A phenylalanine in a target loop stood out at this site, surrounded in the starting model by residues from both antibody chains. The target was a bacterial peptidase M15C domain-containing protein, and the binder an antibody Fv.

Target sequence: MNALLPAFRLALVLALEQANRETVGKFTNFYAWVIFETYRSQTRQDYLYAQGRTRPGSIVTHTKHSRHTERDAADIVWLDRKGRFHWDGPLVLWQILGHAARTYGLEWGGDWSSFVDLPHIQAKAREVP

Starting design: VH: EVQLVESGGGLVQPGGSLRLSCAASEFTYGKKIMSWVRQAPGKGLEWVSVINKTGKTYYADSVKGRFTISRDNSKNTLYLQMNSLRAEDTGVYYCARLDKNYLDYWGQGTLVTVSS VL: DIQMTQSPSSLSASVGDRVTITCQASQDISNKLNWYQQKPGKAPKLLIFDANNLHTGVPSRFSASGSGTDFTFTISSLQPEDIATYYCHQAPGDRMTFGQGTRLEIK

The predicted pose of the binder on its target:
Amino acid sequence: MNALLPAFRLALVLALEQANRETVGKFTNFYAWVIFETYRSQTRQDYLYAQGRTRPGSIVTHTKHSRHTERDAADIVWLDRKGRFHWDGPLVLWQILGHAARTYGLEWGGDWSSFVDLPHIQAKAREVP
Amino acid sequence: EVQLVESGGGLVQPGGSLRLSCAASEFTYGKKIMSWVRQAPGKGLEWVSVINKTGKTYYADSVKGRFTISRDNSKNTLYLQMNSLRAEDTGVYYCARLDKNYLDYWGQGTLVTVSS
Amino acid sequence: DIQMTQSPSSLSASVGDRVTITCQASQDISNKLNWYQQKPGKAPKLLIFDANNLHTGVPSRFSASGSGTDFTFTISSLQPEDIATYYCHQAPGDRMTFGQGTRLEIK
């Protein structure tokens, strides 16, 4: 959580709160949507690289370093009532997550046209802190 | 950095079977979308198969019904089970990671030779 | 399936030359075209994704452009380590295809 971009973190927390509200009680073994892994998307890397070159601002990505690297992507999975992580489940379950992500201006990998990535949520390229 | 190492290649007769493995030596987190790509000697790259994060599998028409992609998350290992092998299946087999619509990390490959 | 046709199939150039390779898709693929480099005896390596975005760590002498069906890959000043076969690639829907490759040699 601490490695996430502040704006992305806020939107993600709100999206997960909504997804949890809309999912609870609707699926037998569902307990909660949780962040499994966070990372930096390639879209974010390209955006930072353009700064101070084709966009205004200071150059920040000469020799990429992760000290204050802000992550703008996450894999979200669901916990069962025994605390086990799950990547399975019906599409209608995952669509609740996707709807919440879109509501808060996030990109959902389930909307991709190629080799869909249901756990994946990321910031859109134009949402820079 | 992601590192991928294929193994299990070898010489096999037509109609035989072989199982390839791909171990990820430097990433221990979660499931990734993974692919197999092959290359016949002196030829170009040919996509073989994908397994996504939820376990859904995809195959090129040339291998559908004969090849099975799978993984064992406890061992962080990707597999390709190849059955009913044919001479045209000969080539170097690479495992690679798919990020959205492009293959950003590749293993070094393992050679499969199907010959009488 | 979408067919990807690269031109030329091979070329020779001198160190310092500008090198251009083209890729033509059989139908509109928007900007969803990627470029890979495969050095002799090695695995392929991603250079450029989504038509014109350099992958992390790729030297700035590499660039690409295009959309729709016609795409161009350029090396602005050829270096000895650029000897390789270059492939274009796309992945619409639930399948992928690669171009046939362009073999680049140093004179």
């Amino acid at each position: 959580m601490n490695a996430l971009l502040p704006a992305f973190r806020l939107a993600l927390v709100l999206a997960l709160e909504q997804a949890n509200r809309e999912t609870v009680g609707k699926f037998t073994n569902f307990y909660a949507w949780v962040i499994f892994e966070t990372y930096r998307s390639q879209t974010r890397q390209d955006y930072l690289y353009a700064q101070g070159r084709t966009r205004p601002g200071s150059i920040v990505t000469h020799t990429k370093h992760s000290r204050h690297t802000e992550r703008d992507a996450a894999d979200i999975v669901w916990l069962d009532r025994k605390g086990r992580f799950h990547w399975d489940g019906p599409l209608v379950l995952w669509q609740i997550l996707g709807h919440a992500a879109r509501t808060y201006g996030l990109e959902w990998g389930g909307d991709w046209s190629s080799f869909v990535d249901l756990p994946h949520i990321q910031a859109k390229a134009r949402e820079v802190p | 950095e992601v590192q991928l190492v294929e193994s299990g290649g070898g010489l096999v007769q037509p109609g035989g079977s072989l199982r390839l493995s791909c171990a990820a030596s430097e990433f221990t987190y979660g499931k990734k979308i993974m692919s197999w790509v092959r290359q016949a000697p002196g030829k170009g790259l040919e996509w073989v198969s994908v397994i996504n994060k939820t376990g859904k599998t995809y195959y090129a028409d040339s291998v559908k019904g004969r090849f099975t992609i799978s993984r064992d998350n406890s061992k962080n290992t990707l597999y390709l089970q190849m059955n009913s092998l044919r001479a045209e299946d000969t080539g170097v087999y690479y495992c690679a990671r798919l990020d959205k619509n492009y293959l950003d990390y590749w293993g070094q490959g393992t050679l499969v030779t199907v010959s009488s | 399936d979408i067919q990807m046709t690269q031109s030329p199939s091979s070329l020779s150039a001198s160190v310092g030359d500008r090198v251009t390779i083209t890729c033509q898709a059989s139908q509109d693929i928007s900007n969803k075209l990627n470029w890979y480099q495969q050095k002799p005896g090695k695995a392929p390596k991603l250079l450029i994704f989504d038509a014109n975005n350099l992958h992390t760590g790729v030297p700035s002498r590499f660039s690409a452009s295009g959309s729709g069906t016609d795409f161009t890959f350029t090396i602005s000043s050829l270096q000895p380590e650029d000897i390789a076969t270059y492939y274009c690639h796309q992945a619409p829907g639930d399948r992928m295809t690669f171009g046939q490759g362009t073999r680049l040699e140093i004179k």

The effect of each mutation was inferred from modelling, so structures and outcomes alike were computed rather than measured. Numbering is sequential along each chain; H: and L: mark the binder's heavy and light chains, and unprefixed residues belong to the target.

The phenylalanine, Phe115, initially lay against H:Trp47, H:Val50, H:Tyr58, H:Leu98 and L:Met96. Three binder lysines, H:Lys32, H:Lys53 and H:Lys100, paired with acidic target residues.

## Mutant 1

H:G30T + L:D94G was predicted to bind more weakly than the starting design. H:Gly30 in CDR-H1 had only grazed Phe36 and Trp87, and L:Asp94 in CDR-L3 had grazed Phe115. The mutant could not be placed reliably, and these faint contacts did not explain the loss. Exchanging glycines may have altered loop conformation.

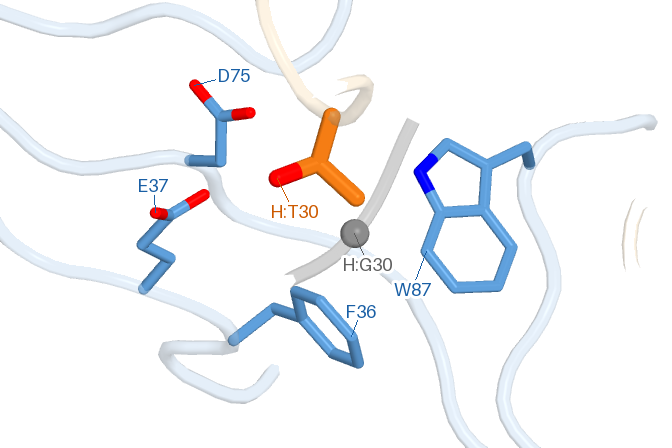
H:G30T near Phe36 and Trp87, overlaid on the earlier pose, with the old side chain gray, the new one orange and target residues blue. These views use one predicted model apiece and draw its polar contacts as dashes; the text counts only contacts that most of the models share.

## Mutant 2

H:K100P + L:G93L was a far poorer predicted binder. H:Lys100 in CDR-H3 had formed a salt bridge with Glu107 and rested on Trp112, while L:Gly93 had shared a backbone hydrogen bond with Phe115. No dependable pose emerged. Proline may have distorted CDR-H3, or leucine crowded CDR-L3.

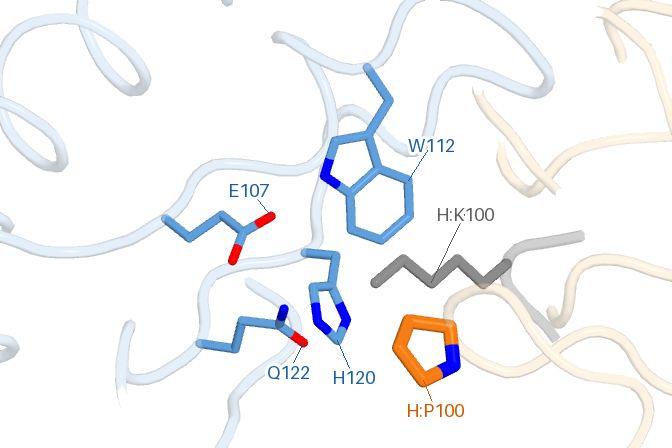
H:K100P beside Glu107 and Trp112.

## Mutant 3

L:G93T + L:R95N left predicted binding essentially unchanged. L:Thr93 gave up the backbone hydrogen bond to Phe115 and only brushed Ser113, Ser114 and Phe115. Position L:95 remained marginal to Phe115. That hydrogen bond therefore seemed dispensable, and the starting design stayed the running best.

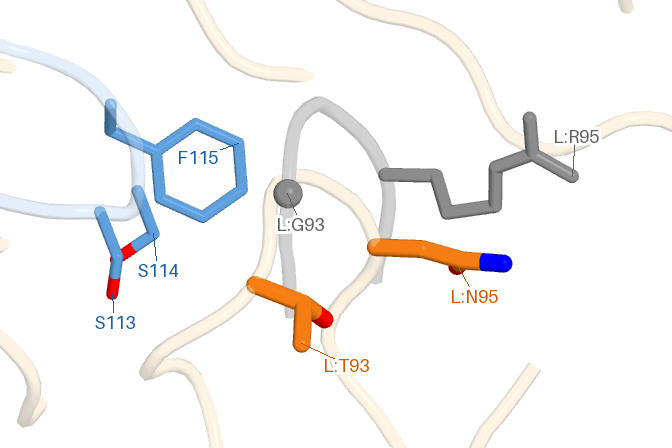
L:G93T + L:R95N alongside Ser113, Ser114 and Phe115.

## Mutant 4

H:K32R + H:T54Q was expected to be a stronger binder and became the running best. H:Arg32 preserved the salt bridge with Glu37, which its guanidinium group suits well. In CDR-H2, threonine had contacted Trp87 and Leu118, whereas H:Gln54 kept only Leu118. Elsewhere, L:Thr56 settled against Asp46 and hydrogen-bonded to its backbone, while the bond between L:Gly93 and Phe115 disappeared. Neither mutation could be credited alone.

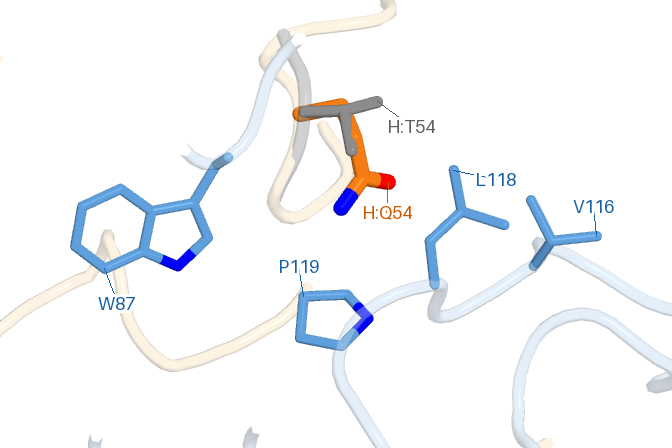
H:T54Q near Trp87 and Leu118.

## Mutant 5

H:R97F + H:N101S was predicted to weaken binding greatly. These residues of CDR-H3 had made only glancing contact, H:Arg97 with Gln42 and H:Asn101 with Ser114, and the mutant's placement was uncertain. The contacts offered no explanation, although either residue might have supported the loop's shape.

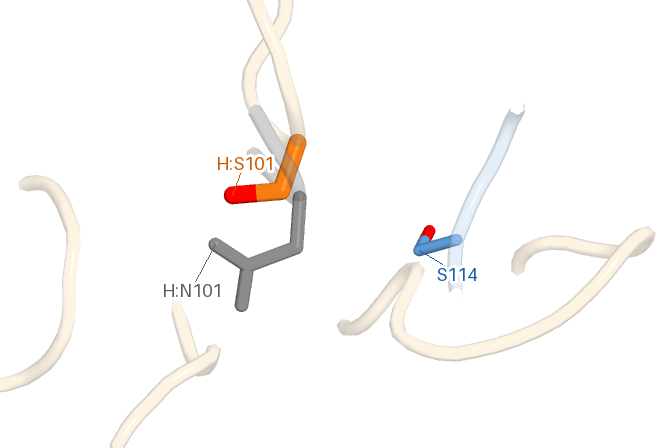
H:N101S near Ser114.

## Mutant 6

With H:K53R + L:D94V, the Fv was predicted to bind much worse. H:Lys53 in CDR-H2 had bridged Asp75 and Asp117 while lying against Asp117 and Pro119; L:Asp94 was still peripheral to Phe115. Modelling gave no trustworthy pose. Arginine retains the charge, but its broader tip may not have fitted between the aspartates. The valine could also have been responsible.

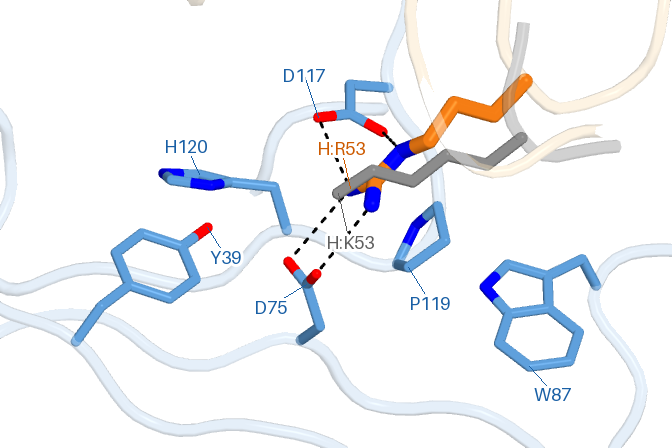
H:K53R among Asp75, Asp117 and Pro119.

## Mutant 7

H:I33K + L:D94E was also expected to be a much weaker binder. H:Ile33 in CDR-H1 had packed against Asp117, and L:Asp94 had lightly touched Phe115. No convincing complex formed in the model. A lysine might seem suited to Asp117, but H:Lys53 already paired with it, so the change may have crowded like charges while sacrificing hydrophobic packing. The glutamate's share was unresolved.

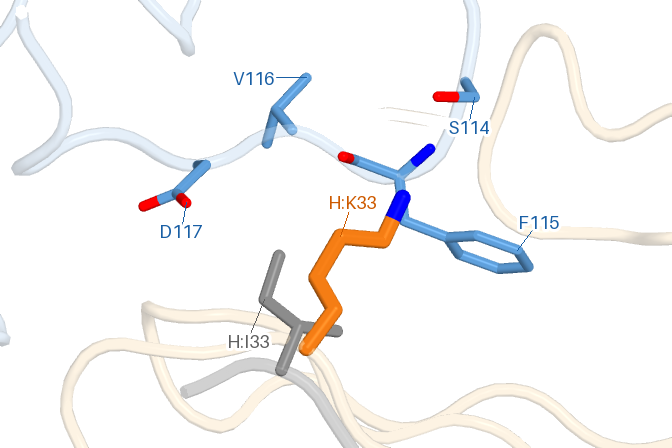
H:I33K near Phe115 and Asp117, overlaid on the earlier pose.

## Mutant 8

H:K31A + H:K100H was predicted to bind more tightly and was carried forward. H:Lys31 had by then only skimmed Asp75, whereas the small H:Ala31 nestled against Phe36 and Trp87, a plausible match for these aromatic rings. H:His100 stayed on Trp112 but lost lysine's salt bridge to Glu107 and backbone hydrogen bond to Ser114, suggesting that neither was essential.

The pose shifted, bringing Arg67 into a salt bridge with H:Asp99 but also near the like-charged H:Arg97. L:Phe49 moved from Asp46 to Glu70, and L:His55 left Gln42. The gain could not be assigned to one mutation.

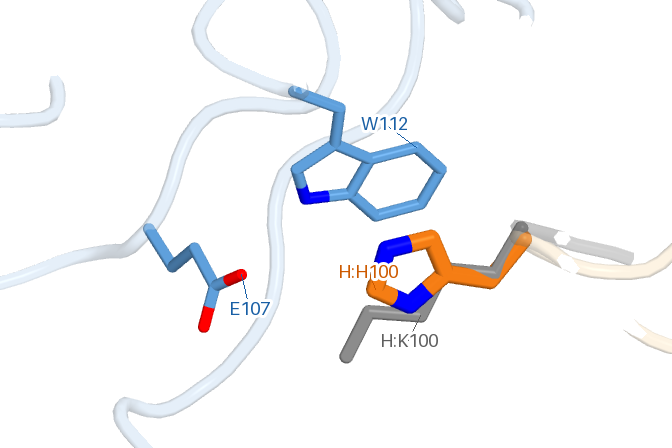
H:K100H beside Glu107 and Trp112.

## Mutant 9

H:L98I + L:T56Y + L:D94T was a poorer predicted binder than the running best. H:Ile98 maintained leucine's contact with Phe115. In CDR-L2, L:Thr56 had packed against and hydrogen-bonded to His68, but tyrosine merely grazed Gln42. L:Asp94 now bonded through its backbone to Ser114 and through its side chain to the Phe115 backbone, and threonine made neither bond. The pose moved, separating H:Asp99 from Arg67. These polar losses probably contributed.

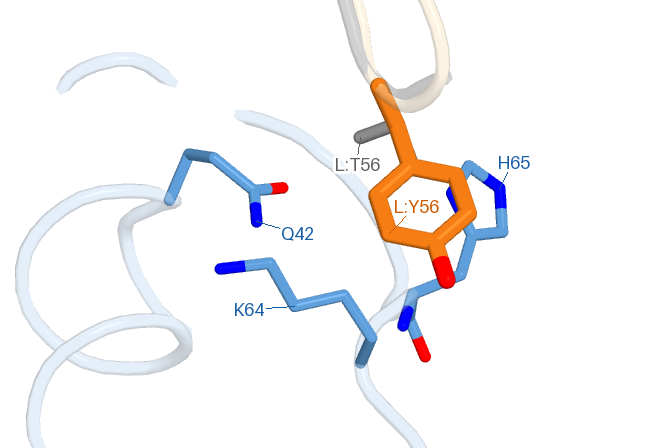
L:T56Y near Gln42, Lys64 and His65, with the old binder overlaid on the new pose.

## Mutant 10

H:L98I + L:A91P was predicted to bind far more weakly. H:Ile98 again contacted Phe115. In CDR-L3, L:Pro91 retained alanine's backbone hydrogen bond to Ser114 but not its packing on Phe115. As the pose shifted, H:Trp47 and H:Tyr58 also left that ring. Opening the hydrophobic enclosure was the likely cost, evidently not offset by H:Arg97 moving away from Arg67.

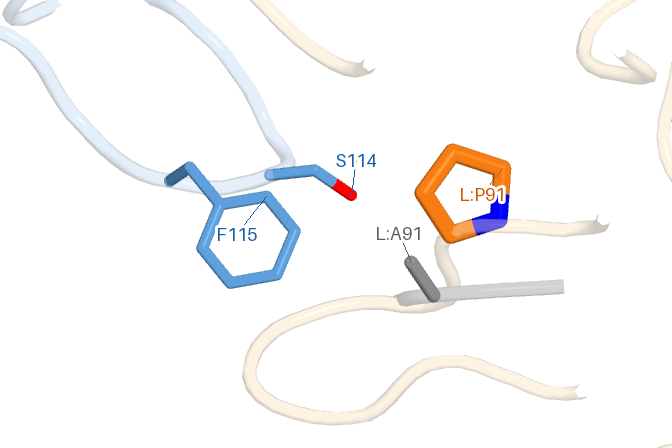
L:A91P beside Ser114 and Phe115.

## Mutant 11

H:A31W + H:Y58M + L:N52D made a much poorer predicted binder. H:Trp31 reached Trp87 but lost alanine's contact with Phe36, perhaps through excess bulk. H:Met58 failed to replace tyrosine against Phe115. L:Asp52 brushed Ser66, where asparagine had made no lasting contact. In the altered pose, H:Trp47 left Phe115, and both H:Arg97 and H:Asp99 left Arg67. Reduced packing on the target's aromatic residues may have driven the decline.

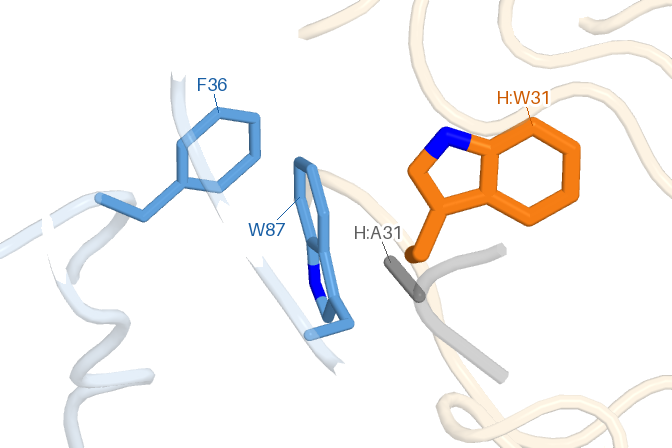
H:A31W against Phe36 and Trp87.

## Mutant 12

H:G30F + L:P92V was predicted to bind better and replaced the running best. The mutated residues' own contacts did not explain this: H:Phe30 traded glycine's backbone hydrogen bond to Trp87 for a light touch, and L:Val92, like proline, scarcely reached Ser114.

The pose changed, however. L:Phe49 packed on Thr43, L:Asn53 hydrogen-bonded to Gln45, and the L:Leu54 backbone paired with that of Arg44. This engagement of a target strand, with relief of the repulsion between H:Arg97 and Arg67, apparently outweighed losing the H:Asp99 salt bridge and the H:Trp47 contact with Phe115.

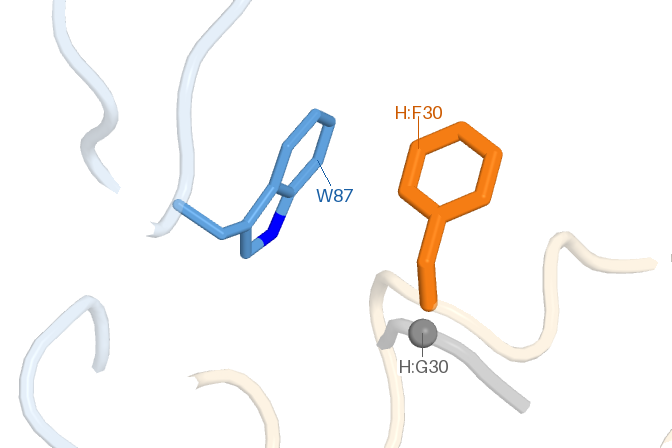
H:G30F beside Trp87.

## Mutant 13

H:R32Y + L:D94L was predicted to weaken binding sharply. Neutral H:Tyr32 reduced the Glu37 salt bridge to a hydrogen bond. L:Leu94 lost both of aspartate's hydrogen bonds, to Ser114 and Phe115, and only skimmed that loop. The binder shifted, undoing the new contacts with Thr43, Arg44 and Gln45 and placing L:Lys32 near the like-charged Arg71. H:Trp47 returned to Phe115 and H:Asn52 bonded to the Val116 backbone, but these gains seemingly could not compensate.

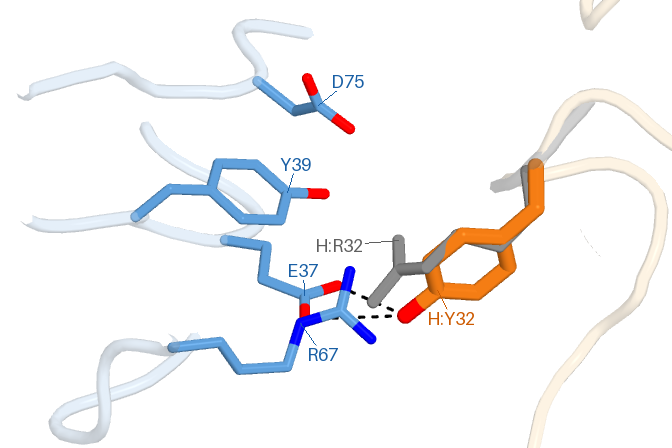
H:R32Y near Glu37, Tyr39 and Arg67.

## Mutant 14

L:L54Y + L:V92I + L:D94N was expected to be a stronger binder and was retained. In CDR-L2, L:Tyr54 kept leucine's backbone pairing and packing with Arg44. It added a backbone hydrogen bond to Thr43, while its ring and hydroxyl allowed both packing and hydrogen bonding with Asp46. L:Asn52 gained a bond to the Asp46 backbone. L:Ile92 remained marginal to Ser114, and L:Asn94, close to aspartate in shape, preserved the bonds to Ser114 and Phe115. The new contacts pointed to the tyrosine, although it was never tested alone.

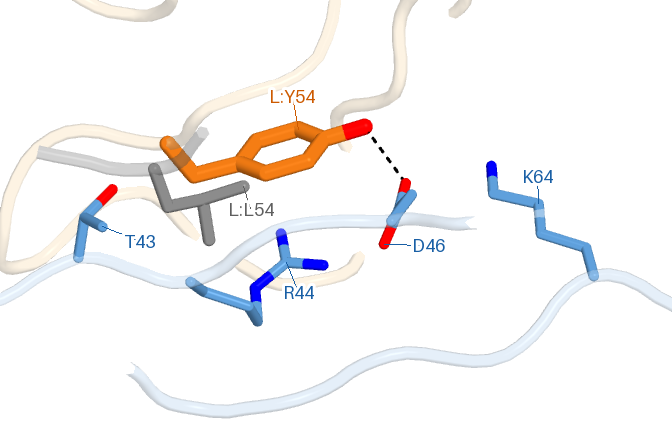
L:L54Y against Thr43, Arg44 and Asp46.

## The final design

Mutant 14 was the overall best, a far better predicted binder than the start, with a confidently modelled interface. It carried H:G30F + H:K31A + H:K32R + H:T54Q + H:K100H + L:L54Y + L:P92I + L:D94N.

Final sequence: VH: EVQLVESGGGLVQPGGSLRLSCAASEFTYFARIMSWVRQAPGKGLEWVSVINKQGKTYYADSVKGRFTISRDNSKNTLYLQMNSLRAEDTGVYYCARLDHNYLDYWGQGTLVTVSS VL: DIQMTQSPSSLSASVGDRVTITCQASQDISNKLNWYQQKPGKAPKLLIFDANNYHTGVPSRFSASGSGTDFTFTISSLQPEDIATYYCHQAIGNRMTFGQGTRLEIK

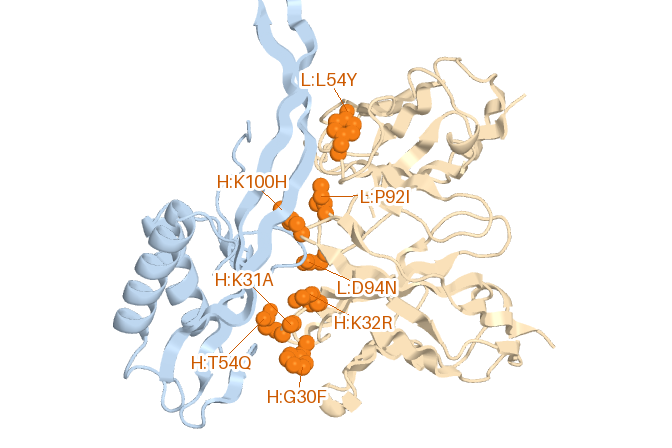
The final complex, with the target pale blue, the binder pale orange and side chains that differ from the start as orange spheres.

## What the predictions favored

The predictions favored a hydrophobic enclosure for Phe115, built from H:Val50, H:Tyr58, H:Leu98, L:Ala91 and L:Met96, with aspartate or asparagine at L:94 hydrogen-bonding to the same loop. The acidic patch suited arginine at H:32 for Glu37 and lysine at H:53 for Asp75 and Asp117, supported by H:Ile33. Phe36 and Trp87 accommodated a small H:Ala31, with H:Phe30 on Trp87 and H:Gln54 bonding to its backbone and resting on Leu118. Histidine sufficed at H:100 against Trp112. The strand from Thr43 to Asp46 favored backbone pairing and hydrogen bonds from L:Asn52, L:Asn53 and L:Tyr54.

Changes to avoid, all inferred from combined mutations, included proline at H:100 or L:91, bulk at H:31, loss of the charge at H:32, and replacement of H:Ile33, H:Lys53 or H:Tyr58. Positive charge alone did not guarantee a fit to the acidic patch, and at L:94 only asparagine replaced aspartate in a mutant predicted to bind better.